# Shaping a minibinder against a bacterial monooxygenase

The surface this binder covers on its target, a bacterial monooxygenase, consists of several strands, a short helix and the loops beside them. It offers hydrophobic side chains to pack against, backbone groups open to hydrogen bonding, and charges of both signs.

Target sequence: MSSNIKDAHKHNRVGPIFRAGELASAAVDALEEDNPDKKFNVEDRSAYVRVETDHECVIRRKTMEEILGRPFDMQELEVVLASFSGQIEAEQEYIRFYFATKM

The binder is a 79-residue miniprotein with a short strand followed by three helices.

Starting binder sequence: NKKFKIGIDFESPEFFEDLLELNRWLLEQAKSEKIAEEIKETHVEFVKELGKEQGDESAPEFIEEMRRMVEEYKKRFRQ

Co-folded model of the target and the binder:
């Protein structure tokens, strides 16, 4: 992994790292669907997937349900959340990664 | 809502402490023993894979602390 976390902070980069698998693949699709104005950098490794964008991104539970074709609980996604950049807000209906002004 | 540091840097001296803090946060929200065990597996696997990529394989202290923390947390479901 060659990313510079401090440079990501200076460039407001945010996003999750997921354990590779069906949920990670669906979450990448959901990120693109739920954040249509964003460009994502996706690093797909054998064991995990790192996803990165500027400032803010969200994954909605209903989008995950649509992609997976079954009911979905956001905790299923939290289980595969290996790490992330930025700050996190996790609720029943969405998970959000964002950059807050440095304090 | 929770706030975490921007990023978790595998080469930072704080990497494992930050990851343990993320794990504590996730475990507090876990709905079952099975979910808590899966959280452990995700982070143990992640750390092992990062070690393989960098030629520095395990973090035994992290793995032991994760196991201890998850077992303590699972006691909530046995009451």
């Amino acid at each position: 992994m060659s990313s510079n976390i401090k440079d990501a902070h200076k460039h407001n980069r945010v996003g999750p790292i997921f354990r590779a698998g069906e949920l990670a693949s669906a979450a990448v699709d959901a990120l693109e669907e739920d954040n249509p104005d964003k460009k994502f950098n996706v690093e797909d490794r054998s064991a995990y997937v790192r996803v990165e964008t500027d400032h803010e991104c969200v994954i909605r539970r209903k989008t995950m349900e649509e992609i997976l074709g079954r009911p979905f609980d956001m905790q299923e996604l939290e289980v595969v959340l290996a790490s992330f950049s930025g700050q996190i807000e996790a609720e029943q209906e969405y998970i959000r990664f964002y950059f807050a002004t440095k304090m | 809502n929770k706030k975490f540091k921007i990023g978790i840097d595998f080469e930072s001296p704080e990497f494992f402490e930050d990851l343990l803090e993320l794990n504590r946060w996730l475990l507090e929200q876990a709905k079952s023993e099975k979910i808590a065990e899966e959280i452990k597996e995700t982070h143990v696997e992640f750390v092992k894979e990062l070690g393989k990529e960098q030629g520095d394989e395990s973090a035994p202290e992290f793995i032991e602390e994760m196991r201890r923390m998850v077992e303590e947390y699972k006691k909530r479901f046995r009451q």

All structures and binding effects here are inferred by computation, not observed in experiments.

At the start, the binder's strand and first helix cover target Glu78, Phe84, Ile88 and Ala90. Its second helix runs from target Val79 across to Arg19, Tyr48 and Arg45. Each mutant is built on the best design so far and compared with it. Residues belong to the binder unless identified as the target's.

## Lys2Arg/Ile8Met/Leu26Lys

Lys2 in the strand grazes target Ile88, Ile8 in the following loop grazes target Ser83 and Phe84, and Leu26 in the first helix rests against target Glu78. If you make these three changes, predicted binding goes up, and all are carried forward.

Arg2 forms a salt bridge with target Glu78. Met8 packs against target Phe84 and makes a backbone hydrogen bond with target Gly86. Lys26 hydrogen-bonds to the backbone of target Glu78, Val79 and Leu81, plausibly because an amine suits the free carbonyls at a helix end. Any of these could contribute.

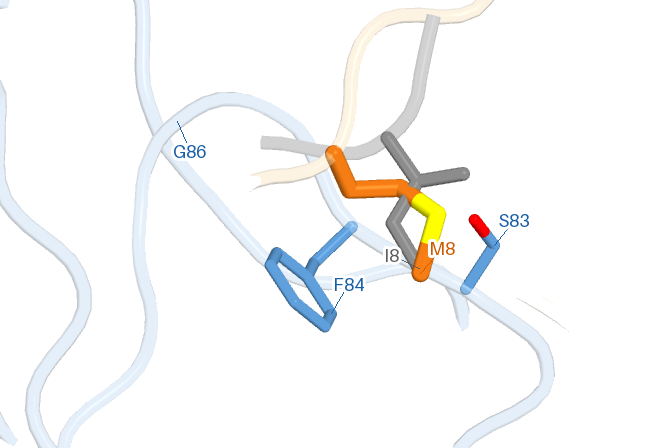
Ile8Met beside target Ser83, Phe84 and Gly86, with the old binder laid onto the new pose, the old side chain gray, the new one orange and target residues blue. Only one of the repeated predictions is pictured each time, with dashes for its possible hydrogen bonds; the text counts only contacts that most of the models share.

## Phe4Trp/Glu38Leu

Phe4 in the strand contacts target Ile88 and pairs its backbone with target Ala90, while Glu38 in the second helix leans on target Val79. According to the prediction, this mutant binds about as well as the best design so far, and it is not kept.

Trp4 lies against target Phe84 instead, and Leu38 hardly reaches the target. One hydrophobic contact may simply replace another.

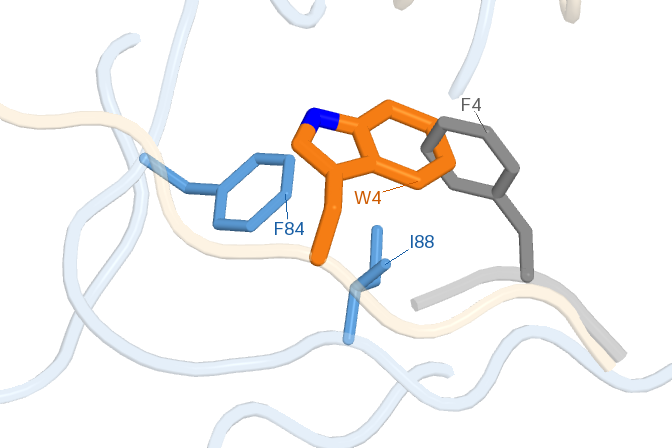
Phe4Trp beside target Phe84 and Ile88, with the old binder superposed on the new pose.

## Ile6Leu/Phe10Gln/Ile39Trp

In the loop, Ile6 contacts target Phe84 and the backbone of target Ile88, while Phe10 skims the target strands. Ile39 in the second helix sits on target Val79. Carrying these changes, the binder is severely impaired in predicted binding, so they are dropped.

Leu6 keeps only glancing contacts, Gln10 hydrogen-bonds to target Arg50, and Trp39 spreads over target Glu78 and Val79. The bulky indole may disturb the fit against the target helix, although its effect cannot be separated from the others.

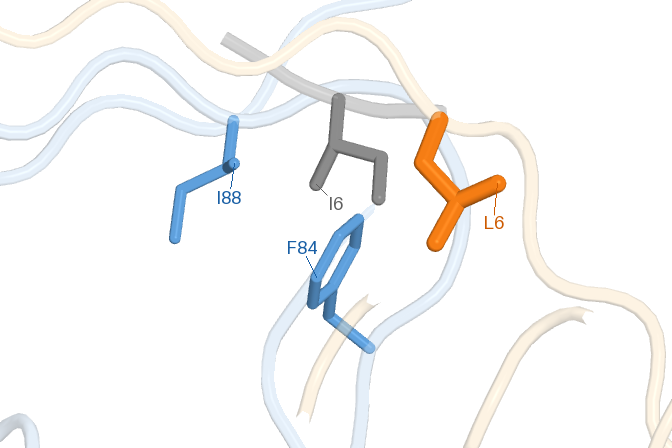
Ile6Leu beside target Phe84 and Ile88.

## Leu19Ile/Lys31Ser

Leu19 in the first helix rests on target Ser83, and Lys31 in the next loop brushes target Asp73 and Gln75. If you make both changes, modelled binding stays put, and neither is kept.

Ile19 makes only faint contact and Ser31 makes no lasting one, which suggests that the original contacts contribute little.

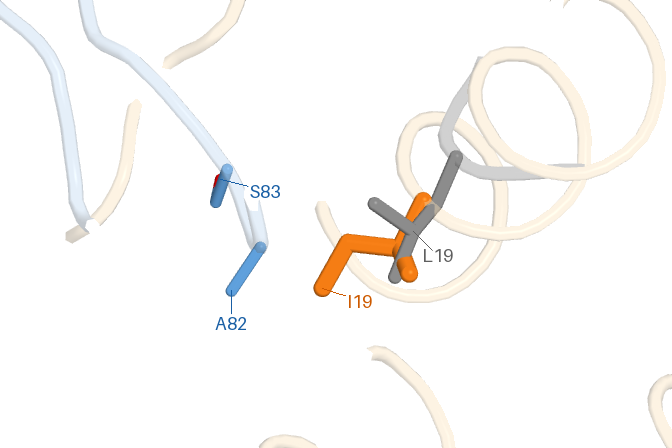
Leu19Ile beside target Ala82 and Ser83.

## Ile6Met/Gly7Thr/Trp25Arg

Ile6 engages target Phe84 and Ile88, its neighbour Gly7 lies near target Gly86 and Gln87, and Trp25 in the first helix covers target Glu78 and Ala90. The prediction has this mutant binding much like the best design so far, which stays in place.

Met6 loosens its hold and Arg25 leaves the interface, while Thr7 gains packing against target Gln87. The gain may offset the losses, or the lost contacts may be dispensable.

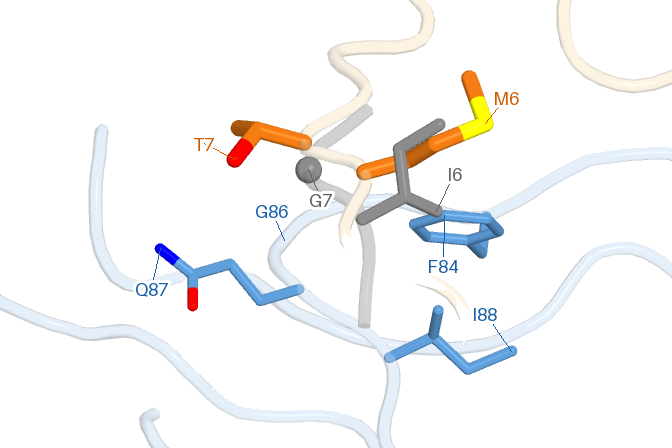
Ile6Met/Gly7Thr beside target Phe84, Gly86, Gln87 and Ile88.

## Phe4Val/Glu45Pro

Phe4 meets target Ile88 and Ala90, and Glu45 in the second helix forms a salt bridge with target Arg19. Carrying both changes, the binder is essentially unchanged in computed binding, and they are set aside.

Val4 scarcely reaches the target, and Pro45 gives up the salt bridge. Proline usually strains a helix, but new hydrogen bonds from Thr42 to target Tyr48 and from His43 to target Ala82 may compensate.

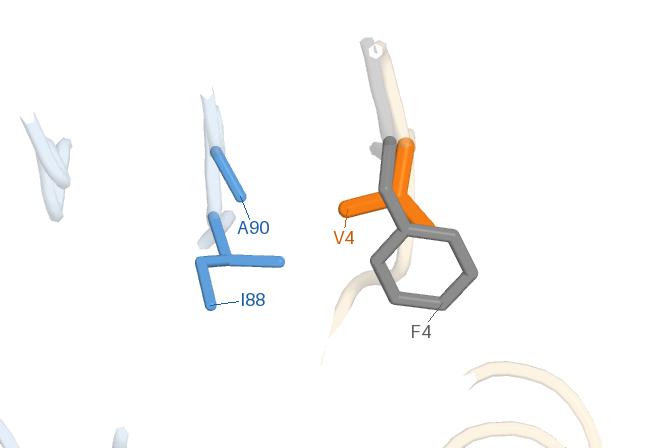
Phe4Val beside target Ile88 and Ala90.

## Phe10Ile/Glu45Asp/Val70Ala

Phe10 skims target Ile17, Arg50, Ser83 and Ser85, Glu45 pairs with target Arg19, and Val70 in the third helix is outside the interface. If you make these changes, predicted binding holds level, so they are not retained.

Asp45 preserves the charge and the salt bridge, Ile10 just brushes target Arg50, and Ala70 stays clear. The interface chemistry probably changes too little to matter.

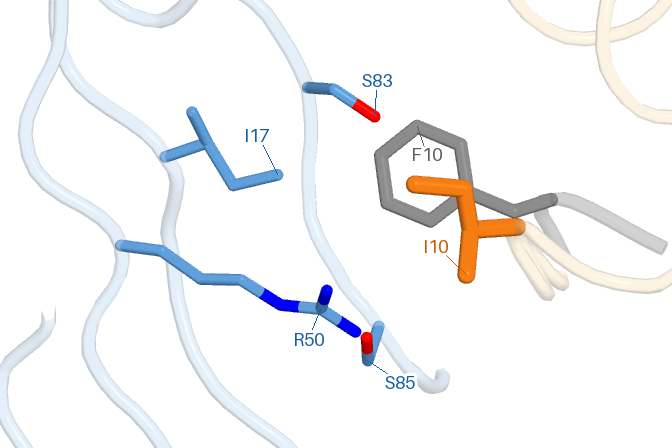
Phe10Ile with target Ile17, Arg50, Ser83 and Ser85.

## Gln29Ala/His43Phe

Gln29 in the first helix hydrogen-bonds to target Gln75. His43 in the second helix only grazes target Leu81 and Ala82 in this design. According to the prediction, the mutant binds better than the best design so far, and it takes over.

Ala29 bonds to target Gln75 through its backbone, and Phe43 has no stable target contact. Elsewhere, Asn1 gains packing with target Glu91, and Glu53 with target Tyr48. Contacts at the changed positions do not explain the gain, though alanine's preference for helices might help.

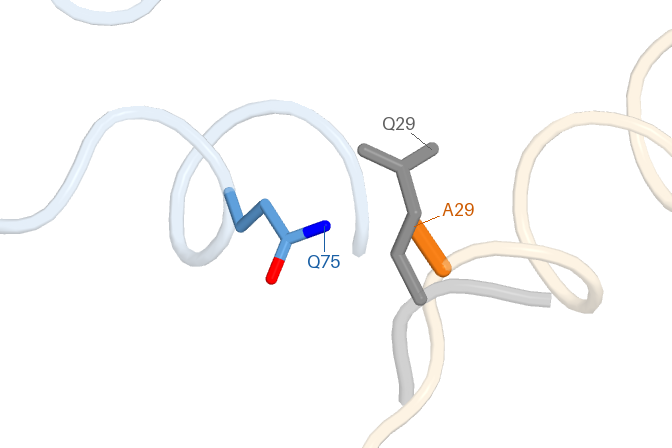
Gln29Ala beside target Gln75.

## Phe10Trp/Glu41Ala

Phe10 now has no lasting target contact, while Glu41 in the second helix forms a salt bridge with target Arg19. With these changes, the binder is about the same in predicted binding, and neither is adopted.

Trp10 lies against target Arg50, and Ala41 loses the salt bridge. Aromatic rings pair well with arginine, so the two effects may cancel.

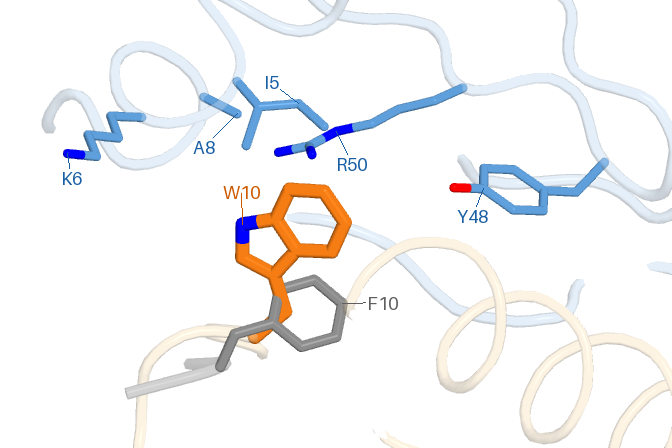
Phe10Trp with target Ile5, Lys6, Ala8, Tyr48 and Arg50.

## Gly7Glu/Phe10Ile

In the loop, Gly7 lightly touches target Gly86, and Phe10 has no steady partner. If you make this pair of changes, computed binding goes up, and both are carried forward.

Glu7 packs along target Gly86 and Gln87, while Ile10 only brushes target Arg50. Replacing glycine may add surface and stiffen the loop. Phe10Ile also appears in an earlier neutral mutant, which points toward position 7 without proving its role.

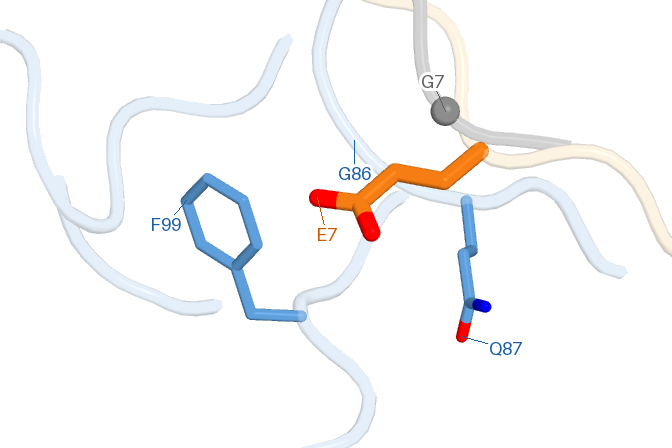
Gly7Glu beside target Gly86, Gln87 and Phe99.

## Leu22Phe/Ile35Met/Glu49Ala

Leu22 in the first helix contacts target Phe84. In the second helix, Ile35 just reaches target Val79, and Glu49 rests on target Tyr48. The prediction has this mutant binding better than the best design so far, which it replaces.

Phe22 spans target Leu81, Ser83 and Phe84, Met35 settles against target Gln75 and Val79, and Ala49 still meets target Tyr48. Hydrophobic side chains with more reach probably fill the interface better, though no single change can be credited.

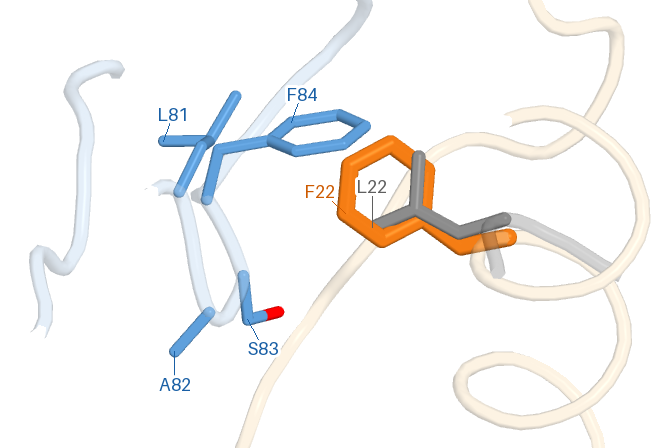
Leu22Phe beside target Leu81, Ala82, Ser83 and Phe84.

## Ala36Val/Phe43Gln

Neither Ala36 nor Phe43, both in the second helix, holds a contact with the target. Carrying these changes, the binder shows no clear shift in modelled binding, so they are left behind.

Val36 stays out of contact, while Gln43 touches target Ala82 and hydrogen-bonds to its backbone. Such a bond may only repay the cost of stripping water from the polar groups.

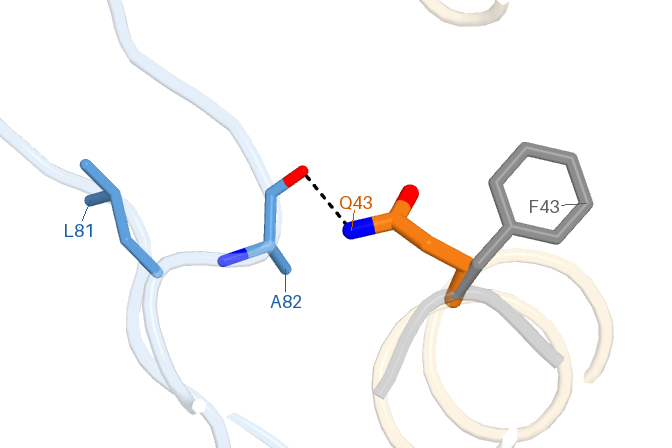
Phe43Gln beside target Leu81 and Ala82.

## Glu14Asn/Ser58Thr/Met69Gln

Glu14 lies in a loop, and Ser58 and Met69 in the third helix, all without steady target contact. If you change all three, expected binding stays put, and the best design so far stands.

The new residues also miss the target, which is the likely explanation.

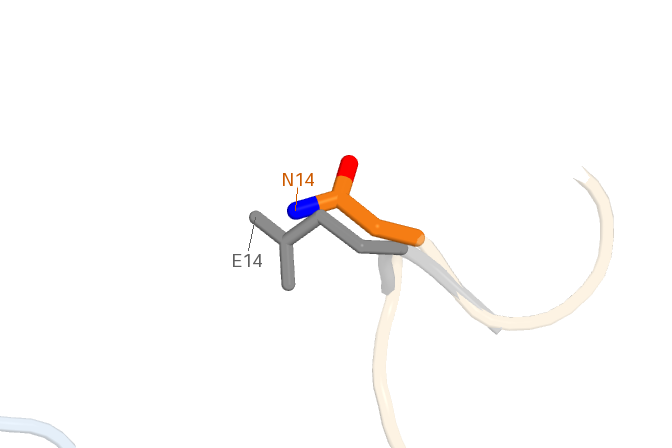
Glu14Asn, with no target residue close enough to draw.

## Lys26Leu/Lys31Arg

Lys26 touches target Glu78 and hydrogen-bonds to the backbone of target Leu81, while Lys31 grazes target Gln75. According to the prediction, this mutant binds much as the best design so far does, and it is not kept.

Leu26, the starting residue, retains the packing but loses the hydrogen bond. Arg31 gains a salt bridge with target Asp73 and a hydrogen bond to target Gln75. Either these effects balance or neither matters much.

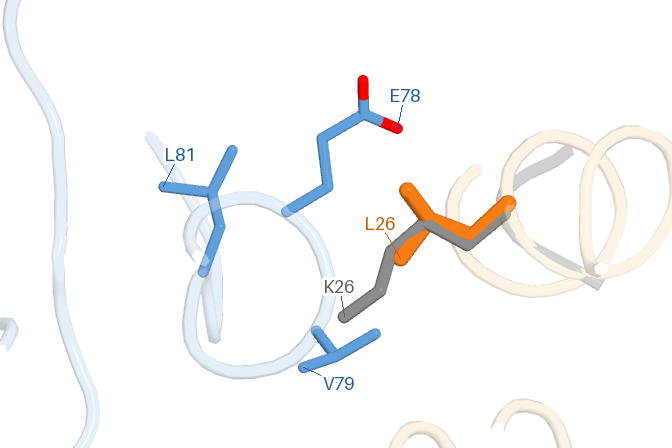
Lys26Leu beside target Glu78, Val79 and Leu81.

## Arg2Tyr/Thr42Leu/Phe46His

Arg2 pairs with target Glu78 and the backbone of target Ala90. In the second helix, Thr42 hydrogen-bonds to the backbone of target Val79, and Phe46 nestles among target Ile17, Tyr48, Ala82 and Ser83. Carrying these changes, the binder is greatly impaired in predicted binding, and they are discarded.

Tyr2 loses both interactions, and Leu42 still packs but lacks the bonding hydroxyl. His46 makes hydrogen bonds to target Tyr48 and Ser83 but no longer reaches target Ile17. The new polar contacts apparently cannot repay the combined losses, whose individual shares are unknown.

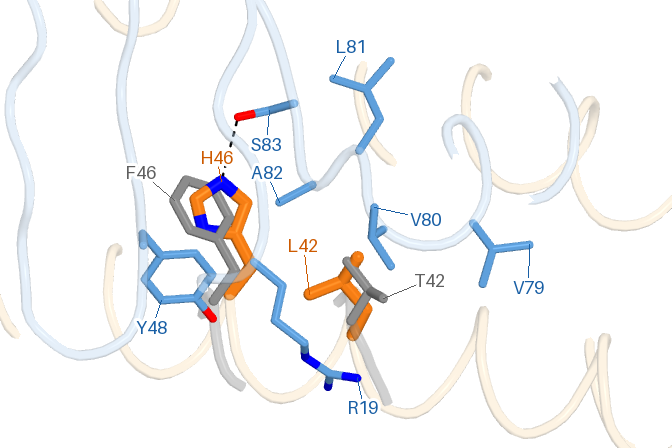
Thr42Leu/Phe46His among target Arg19, Tyr48 and Val79 through Ser83.

## Met8Ser/Trp25Val/Glu45Gly

Met8 engages target Phe84 and Gly86, Trp25 covers target Glu78, Ile88 and Ala90, and Glu45 pairs with target Arg19. If you make these changes, computed binding goes down, so none is kept.

All three smaller residues lose steady contact. Earlier mutants give up contacts at positions 25 and 45 without a clear penalty, so the cause may be the loss of Met8 or the accumulation of losses.

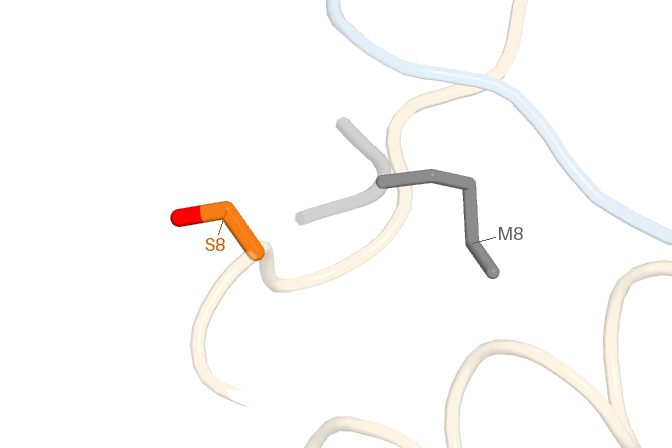
Met8Ser, with the old binder laid onto the new pose and no target residue near enough to draw.

## Phe22Val/Ile39Tyr/Phe46Tyr

Phe22 spans target Leu81, Ser83 and Phe84, Ile39 sits on target Val79, and Phe46 occupies the patch around target Ile17 and Tyr48. The prediction has this mutant binding worse than the best design so far, and it is dropped.

Val22 reaches only target Phe84, Tyr39 extends onto target Glu78, and Tyr46 keeps the same partners. Lost packing at position 22 is a plausible cause, as is an aromatic ring at 39, echoing Ile39Trp.

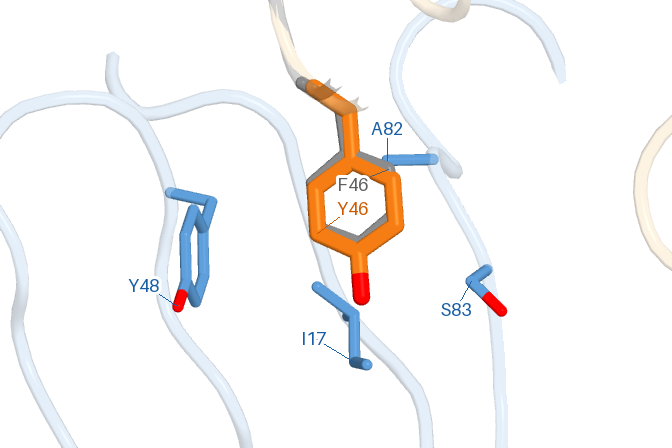
Phe46Tyr among target Ile17, Tyr48, Ala82 and Ser83.

## The resulting design

The best design overall carries Lys2Arg/Gly7Glu/Ile8Met/Phe10Ile/Leu22Phe/Leu26Lys/Gln29Ala/Ile35Met/His43Phe/Glu49Ala. It is predicted to bind far better than the starting design, and its interface is modelled with confidence.

Final binder sequence: NRKFKIEMDIESPEFFEDLLEFNRWKLEAAKSEKMAEEIKETFVEFVKALGKEQGDESAPEFIEEMRRMVEEYKKRFRQ

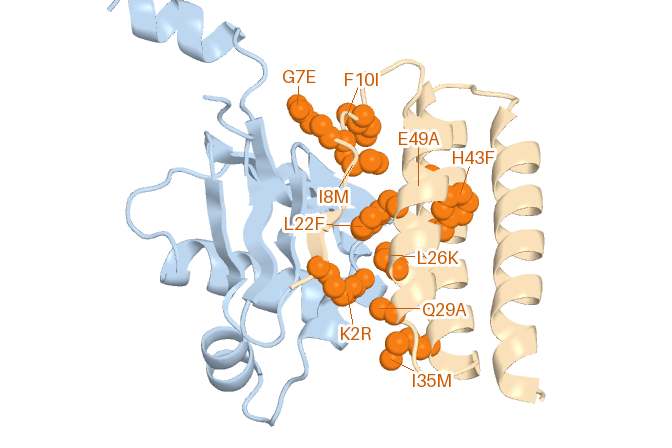
The whole final complex, with the target pale blue, the binder pale orange and side chains that differ from the start as orange spheres.

## What this target wants from a binder

The predictions favor broad hydrophobic cover from target Val79 to Phe84 and across to target Ile17 and Tyr48. The binder supplies it with phenylalanines at 22 and 46, flexible methionines at 8 and 35, and a compact isoleucine at 39.

They also favor hydrogen bonds to the target's backbone, made by the main chain at binder positions 2, 4 and 8 and by the small hydroxyl side chain of Thr42. Around these, Glu7 lies along target Gln87, Arg2 pairs with target Glu78, and acidic residues on the second helix face target Arg19 and Arg45. A single salt bridge to target Arg19 appears expendable, and binder positions 4, 10, 31 and 43 accept several kinds of side chain.

Because the changes come in groups, the cautions are inferences too. The predictions disfavor designs that put a large aromatic at 39, shrink the hydrophobic side chains at 8 or 22, or give up the charge at 2, the hydroxyl at 42 and the nonpolar ring at 46 together.